Q: The target is a nucleotidyltransferase domain-containing protein from unclassified Bacterioplanoides, possibly just one domain of it.

Target sequence: MQLPEPLLQQVSTYLQQQGVLAAWLYGSFAQGTANQQSDIVLALLLPESSNSWQQLPEFDSALSDLNQRTVNSISIIEAPTPLAYEAIEGKRLFGEGQAMLIEQRVWSKWEDFKYWSQQE

Starting minibinder: MKRRLKRIIKDFLETIEYFLKKFVGKFRFERKKSGGKNPKEIFKKLLKRFLHELFHFFKNFFKRLQ

Co-folded model of the target and the binder:
């Protein structure tokens, strides 16, 4: 099951209006394995001045109402590397160059660790 | 070799801590939104969601370590 493109556009528009710099859709909807009970799972790049612990629940609530489905979000820069890596493997919704820099940083941390553990 | 294992364990524990902090933030938001009503129901709902997130993370994390 995939999300309709108009809905993805509405999600992206809402997040951009809130000042979110980049977003990734990950989990079952990004993998094509979602069903009627699946959560929409997002990773968000917030401005450095943001308080994610206060803002993310508000975004989750508003987006859940919009989608009539549970939405769960994380902060991509505050999430530990394993969680951030899972997120960047998903679908980038917006953010362009800022998203690319985050993806490169996360990928590098994950691949460096993976290669060395296999060789040792 | 041991430093890589310590990093894996550290990242794992930090991810659990992140989910716990997220749980607390959602609990505070939902209590404020409900005007303090039904804290037991809010807690149960969010705890179930927290455990689901942990299970999903463990499954995907070990899959990606291969």

A: All structures and binding effects here come from computation rather than measurement.

Q: What does alanine in place of Gly25, in the binder's first helix, do?

A: It is computed to be favorable and becomes the incumbent, the design later changes build on. Glycine only grazes target Trp53 and Pro57, whereas alanine rests against Trp53. The added methyl group probably helps by covering the ring and steadying the helix.

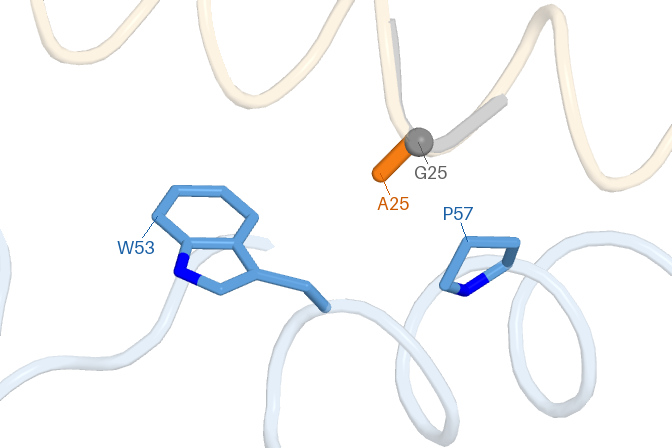
Alanine in place of Gly25 near target Trp53 and Pro57, with old side chains gray, new ones orange and target residues blue. In every panel, a dashed line is a polar contact in that particular model; some don't hold up in repeat predictions, and the text doesn't count them.

Q: What about leucine in place of Phe19, tyrosine in place of Phe29 and serine in place of Arg49?

A: The variant is level by the score, so the incumbent stays. Leu19 nearly loses target Leu83, while Tyr29 keeps phenylalanine's contacts. In the second helix, Ser49 trades a salt bridge with target Asp39 for hydrogen bonds to Asp39 and Asn72. Gains and losses may cancel.

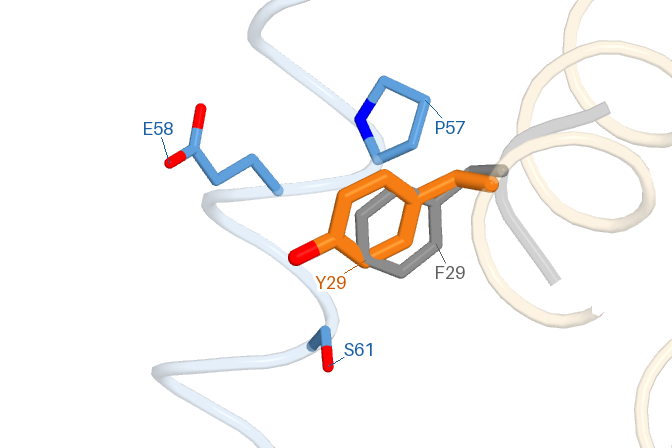
Tyrosine in place of Phe29, beside target Pro57, Glu58 and Ser61.

Q: And tryptophan in place of Ala25?

A: It is computed to be neutral, and alanine stays. The large ring still meets target Trp53 and also reaches Gln54, so there is room here, but the extra bulk brings no evident benefit.

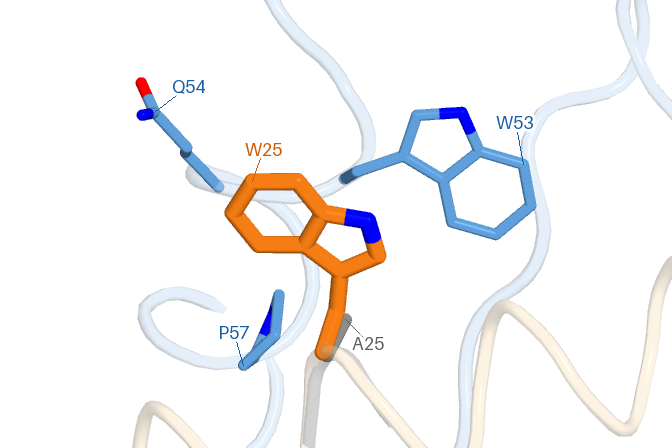
Tryptophan in place of Ala25, near target Trp53, Gln54 and Pro57.

Q: How do methionine in place of Lys21 and isoleucine in place of Lys22 fare?

A: The pair is far inferior by the score. Both new side chains touch target Trp53, but the binder's Tyr18 and Ala25 lose contact with it. Branched isoleucine may disturb the fit around that ring, though neither change is isolated.

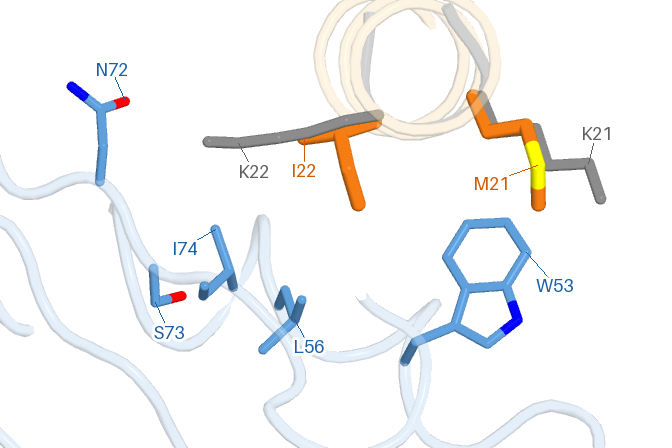
Methionine and isoleucine in place of Lys21 and Lys22, near target Trp53, Ser73 and Ile74.

Q: What follows from asparagine in place of Asp11, isoleucine in place of Glu14 and aspartate in place of Leu65?

A: The score is about the same, and the incumbent stays. Asn11 keeps target Phe113 but loses Pro82, and Ile14 lies on Pro80 as glutamate does. Asp65, at the end of the second helix, gives up leucine's contact with Phe113, which therefore seems dispensable in this combination.

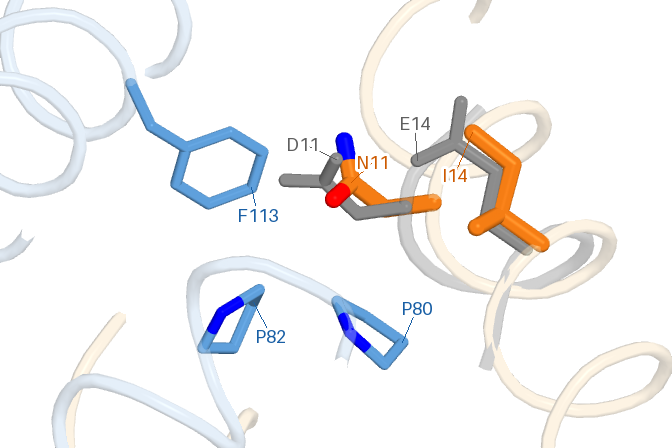
Asparagine and isoleucine in place of Asp11 and Glu14, near target Pro80, Pro82 and Phe113.

Q: What about methionine in place of Lys26, leucine in place of Phe29 and serine in place of Arg49?

A: This is computed to be unfavorable. Met26 touches target Pro57 and Asp60 but cannot reproduce lysine's salt bridge to Asp60 or hydrogen bond to Asn72. Leu29 loses target Ser61, and Ser49 loses the bridge to Asp39. Stripping polar partners from an acidic surface is a plausible cause.

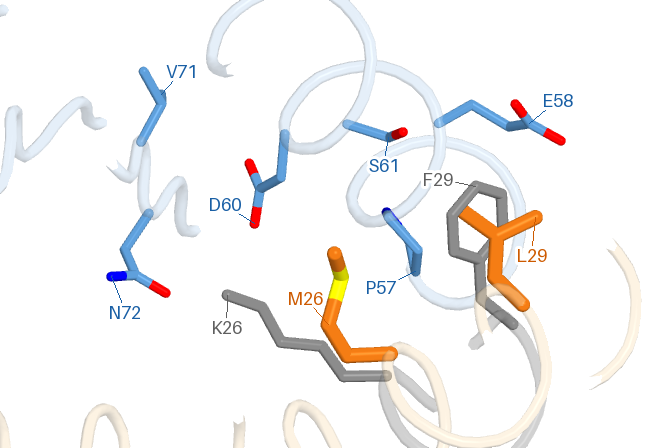
Methionine and leucine in place of Lys26 and Phe29, near target Pro57, Asp60, Ser61 and Asn72.

Q: And methionine in place of Arg4 with valine in place of Thr15?

A: Together they are computed to be neutral and are not kept. Met4 retains target Glu120 but loses arginine's backbone hydrogen bond to Ser117. Val15 settles against target Pro80, which threonine only brushes, perhaps offsetting that loss.

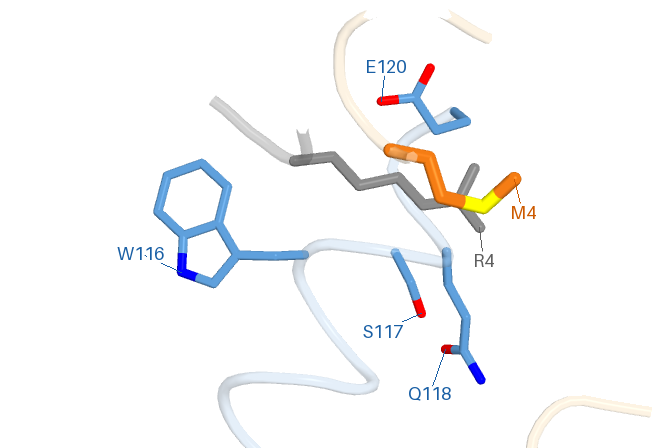
Methionine in place of Arg4, near target Ser117 and Glu120.

Q: Does lysine in place of Arg64 matter?

A: It ties by the score, so arginine stays. Lysine loses target Glu86 but keeps the salt bridge to Glu89 and the contacts with Tyr85 and Trp110. Either long, positive side chain appears to serve.

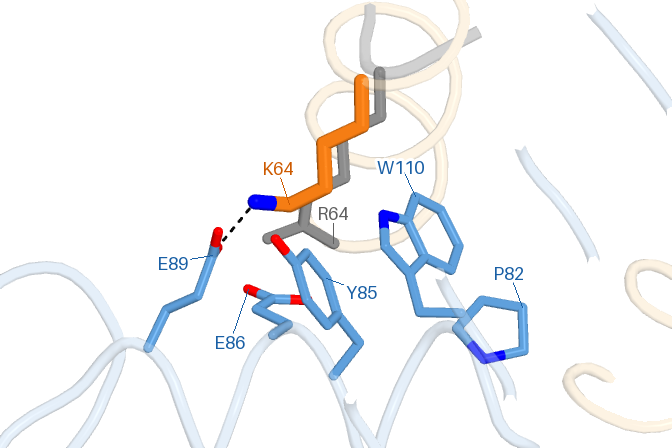
Lysine in place of Arg64, near target Tyr85, Glu89 and Trp110.

Q: What happens with arginine in place of Tyr18?

A: It is computed to be strongly unfavorable. Tyrosine nestles among target Trp53, Ile74, Glu78, Ala79, Pro80 and Leu83 and hydrogen-bonds to the backbone of Ser75. With arginine, the binder cannot be placed reliably. A flexible, charged chain presumably cannot replace a ring in this largely nonpolar pocket.

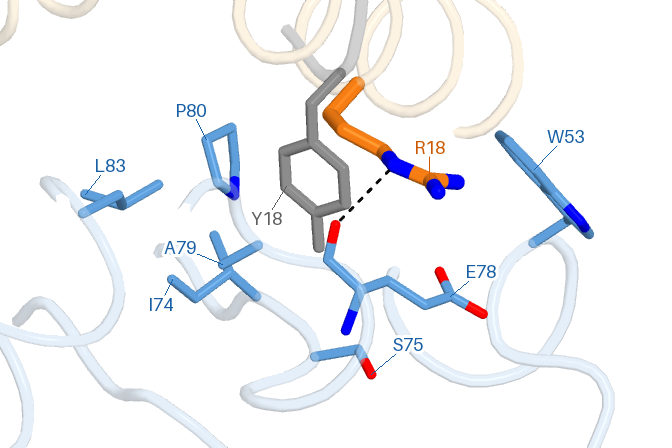
Arginine in place of Tyr18, with target Trp53, Ile74, Ser75, Pro80 and Leu83.

Q: What about glutamate in place of Lys21, arginine in place of Lys22 and leucine in place of Arg64?

A: The variant is inferior by the score. Glu21 still touches target Trp53, and Arg22 gains a hold on Trp53, Ile74 and the Ser73 backbone. Leu64 keeps the aromatic contacts but forfeits the salt bridge to target Glu89. Reduced positive charge against an acidic target may outweigh the gains.

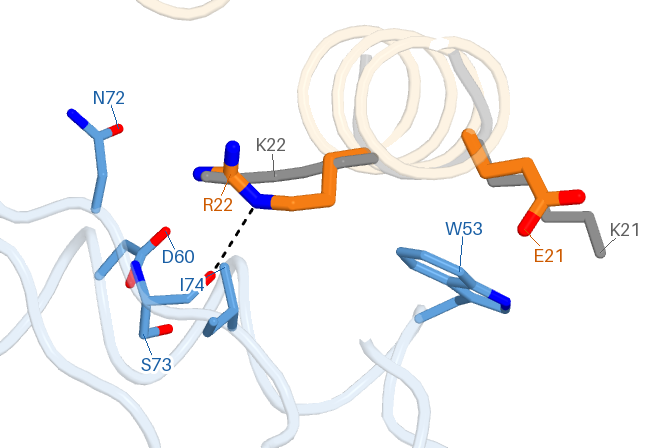
Glutamate and arginine in place of Lys21 and Lys22, near target Trp53, Ser73 and Ile74.

Q: And glutamine in place of Arg3 with isoleucine in place of Glu53?

A: The pair is computed to be unfavorable. Gln3 keeps target Trp116 and adds Glu120, while Ile53, in the second helix, presses against target Asn72. Elsewhere, the binder's Arg7 loses its salt bridge to target Asp112, and Phe61 loses target Phe113. Both losses also occur in a neutral variant, so the contacts leave this result unexplained.

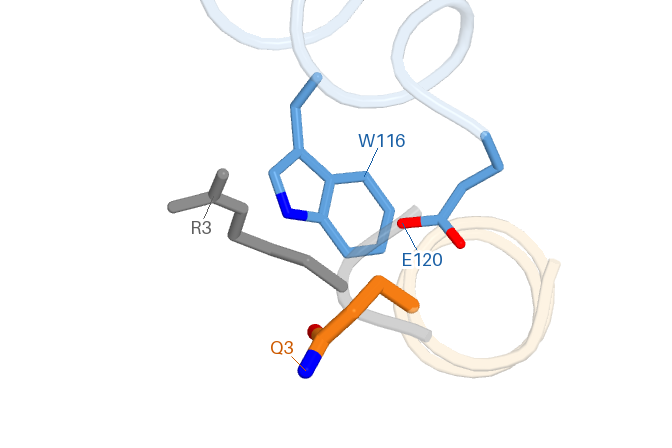
Glutamine in place of Arg3, near target Trp116 and Glu120.

Q: How does lysine in place of Arg4 compare?

A: It is about even by the score, and arginine remains. Lysine gives up the contacts with target Ser117 and Glu120 and merely skims Trp116, suggesting that those contacts contribute little.

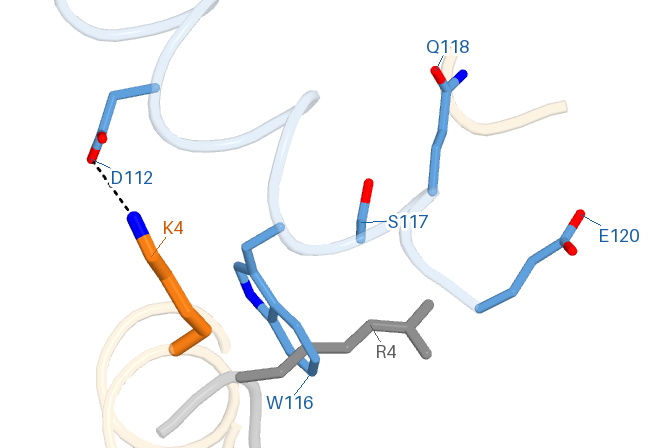
Lysine in place of Arg4, near target Trp116, Ser117 and Glu120.

Q: What comes of isoleucine in place of Arg7, serine in place of Arg49 and glutamine in place of Glu53?

A: The variant is superior by the score and becomes the incumbent. Ile7 keeps target Phe113 while giving up the Asp112 salt bridge. Ser49 hydrogen-bonds to target Asp39 and Asn72, and Gln53 bonds to Asn72, which glutamate hardly reaches. The binder's Lys22 also gains target Trp53, Leu56 and a salt bridge to Asp60. Amide and hydroxyl groups plausibly suit Asn72, but no single change earns the credit, and Ser49 also appears in neutral and inferior variants.

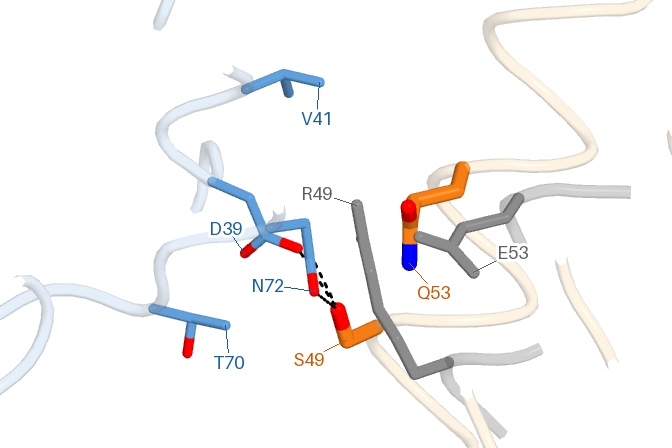
Serine and glutamine in place of Arg49 and Glu53, near target Asp39 and Asn72.

Q: What about leucine in place of Lys21?

A: It is computed to be neutral, so lysine stays. Both lie against target Trp53, probably through their hydrocarbon portions. This tolerance hints that isoleucine at 22 is the greater problem in the earlier methionine and isoleucine pair, although the backgrounds differ.

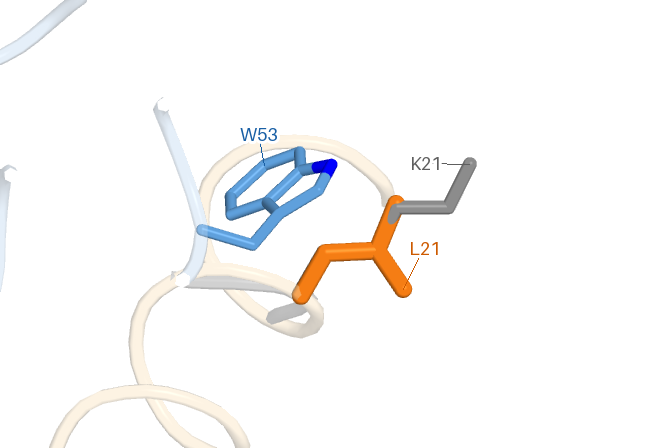
Leucine in place of Lys21, beside target Trp53.

Q: And glutamine in place of Asp11 with arginine in place of His52?

A: This is computed to be favorable, and both changes enter the incumbent. Gln11 keeps target Pro82 and Phe113 without putting a charge beside those nonpolar rings. In the second helix, histidine has no lasting contact, whereas Arg52 forms a salt bridge with target Asp39 as Ser49 loses its bond there. Either change, or both, could be responsible.

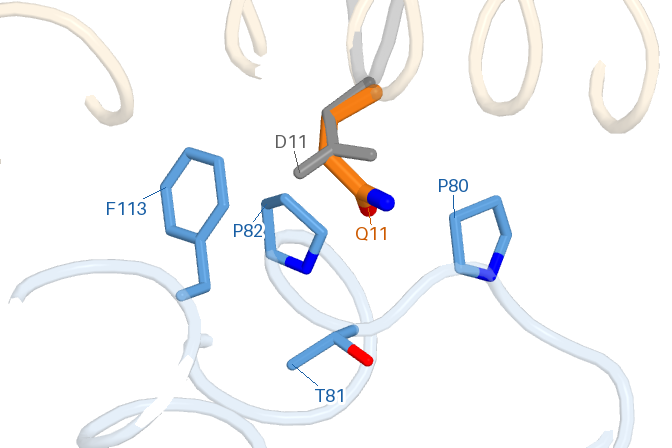
Glutamine in place of Asp11, near target Pro82 and Phe113.

Q: What do tyrosine in place of Phe29 and arginine in place of Lys32 do?

A: They leave the score essentially unchanged and are not kept. Either ring at 29 covers target Pro57, Glu58 and Ser61, so the hydroxyl seems to add little. Neither side chain at 32 engages the target consistently.

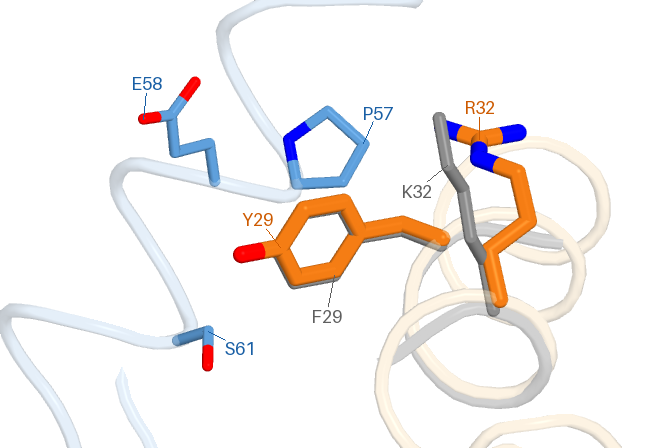
Tyrosine and arginine in place of Phe29 and Lys32, with target Pro57, Glu58 and Ser61.

Q: What about leucine in place of Phe19, aspartate in place of Gln53 and valine in place of His56?

A: The combination is computed to be neutral, so the incumbent holds. Leu19 keeps target Leu83. Asp53 hydrogen-bonds to target Asn72 but brings a like charge near Asp39, and Val56 loses histidine's bond to target Glu86. New hydrogen bonds, from Ser49 to target Asp39 and from Arg52 to the target's Gln37 backbone, may compensate.

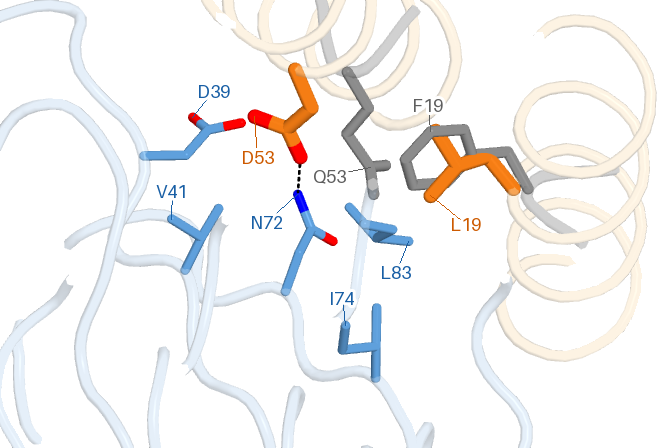
Leucine and aspartate in place of Phe19 and Gln53, with target Leu83, Asp39 and Asn72.

Q: Which design is best overall?

A: The incumbent carrying Ile7, Gln11, Ala25, Ser49, Arg52 and Gln53 is far superior to the start by the score, and its interface is predicted with confidence.

Final sequence: MKRRLKIIIKQFLETIEYFLKKFVAKFRFERKKSGGKNPKEIFKKLLKSFLRQLFHFFKNFFKRLQ

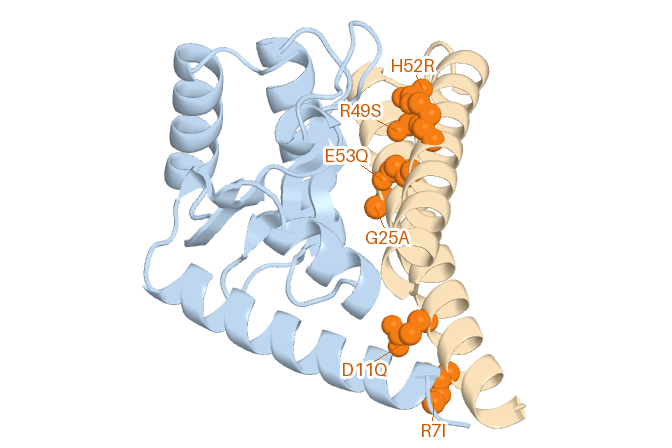
The final complex, with the target pale blue, the binder pale orange and side chains that differ from the start as orange spheres.

Q: What does this target want from a binder?

A: The predictions favor keeping Tyr18 in the pocket between target Trp53 and Leu83, with alanine rather than glycine at 25 beside Trp53. The binder's Phe57 and Phe61 cover the nonpolar surface around target Pro82, though neither is varied. Aromatic rings work at 29, and uncharged Ile7 and Gln11 fit against target Phe113.

Around that core, the favored design pairs positive side chains with target acids: Lys22 and Lys26 with Asp60, Arg52 with Asp39, and Arg64, where lysine also serves, with Glu89. Neutral, polar Ser49 and Gln53 face target Asn72. Much of this evidence comes from grouped changes.

The predictions argue most clearly against arginine at 18 and, less certainly, against nonpolar replacements at 22, 26 or 64. Positions 4, 21 and 32 look more forgiving, and added contact alone, as with tryptophan at 25, need not improve predicted binding.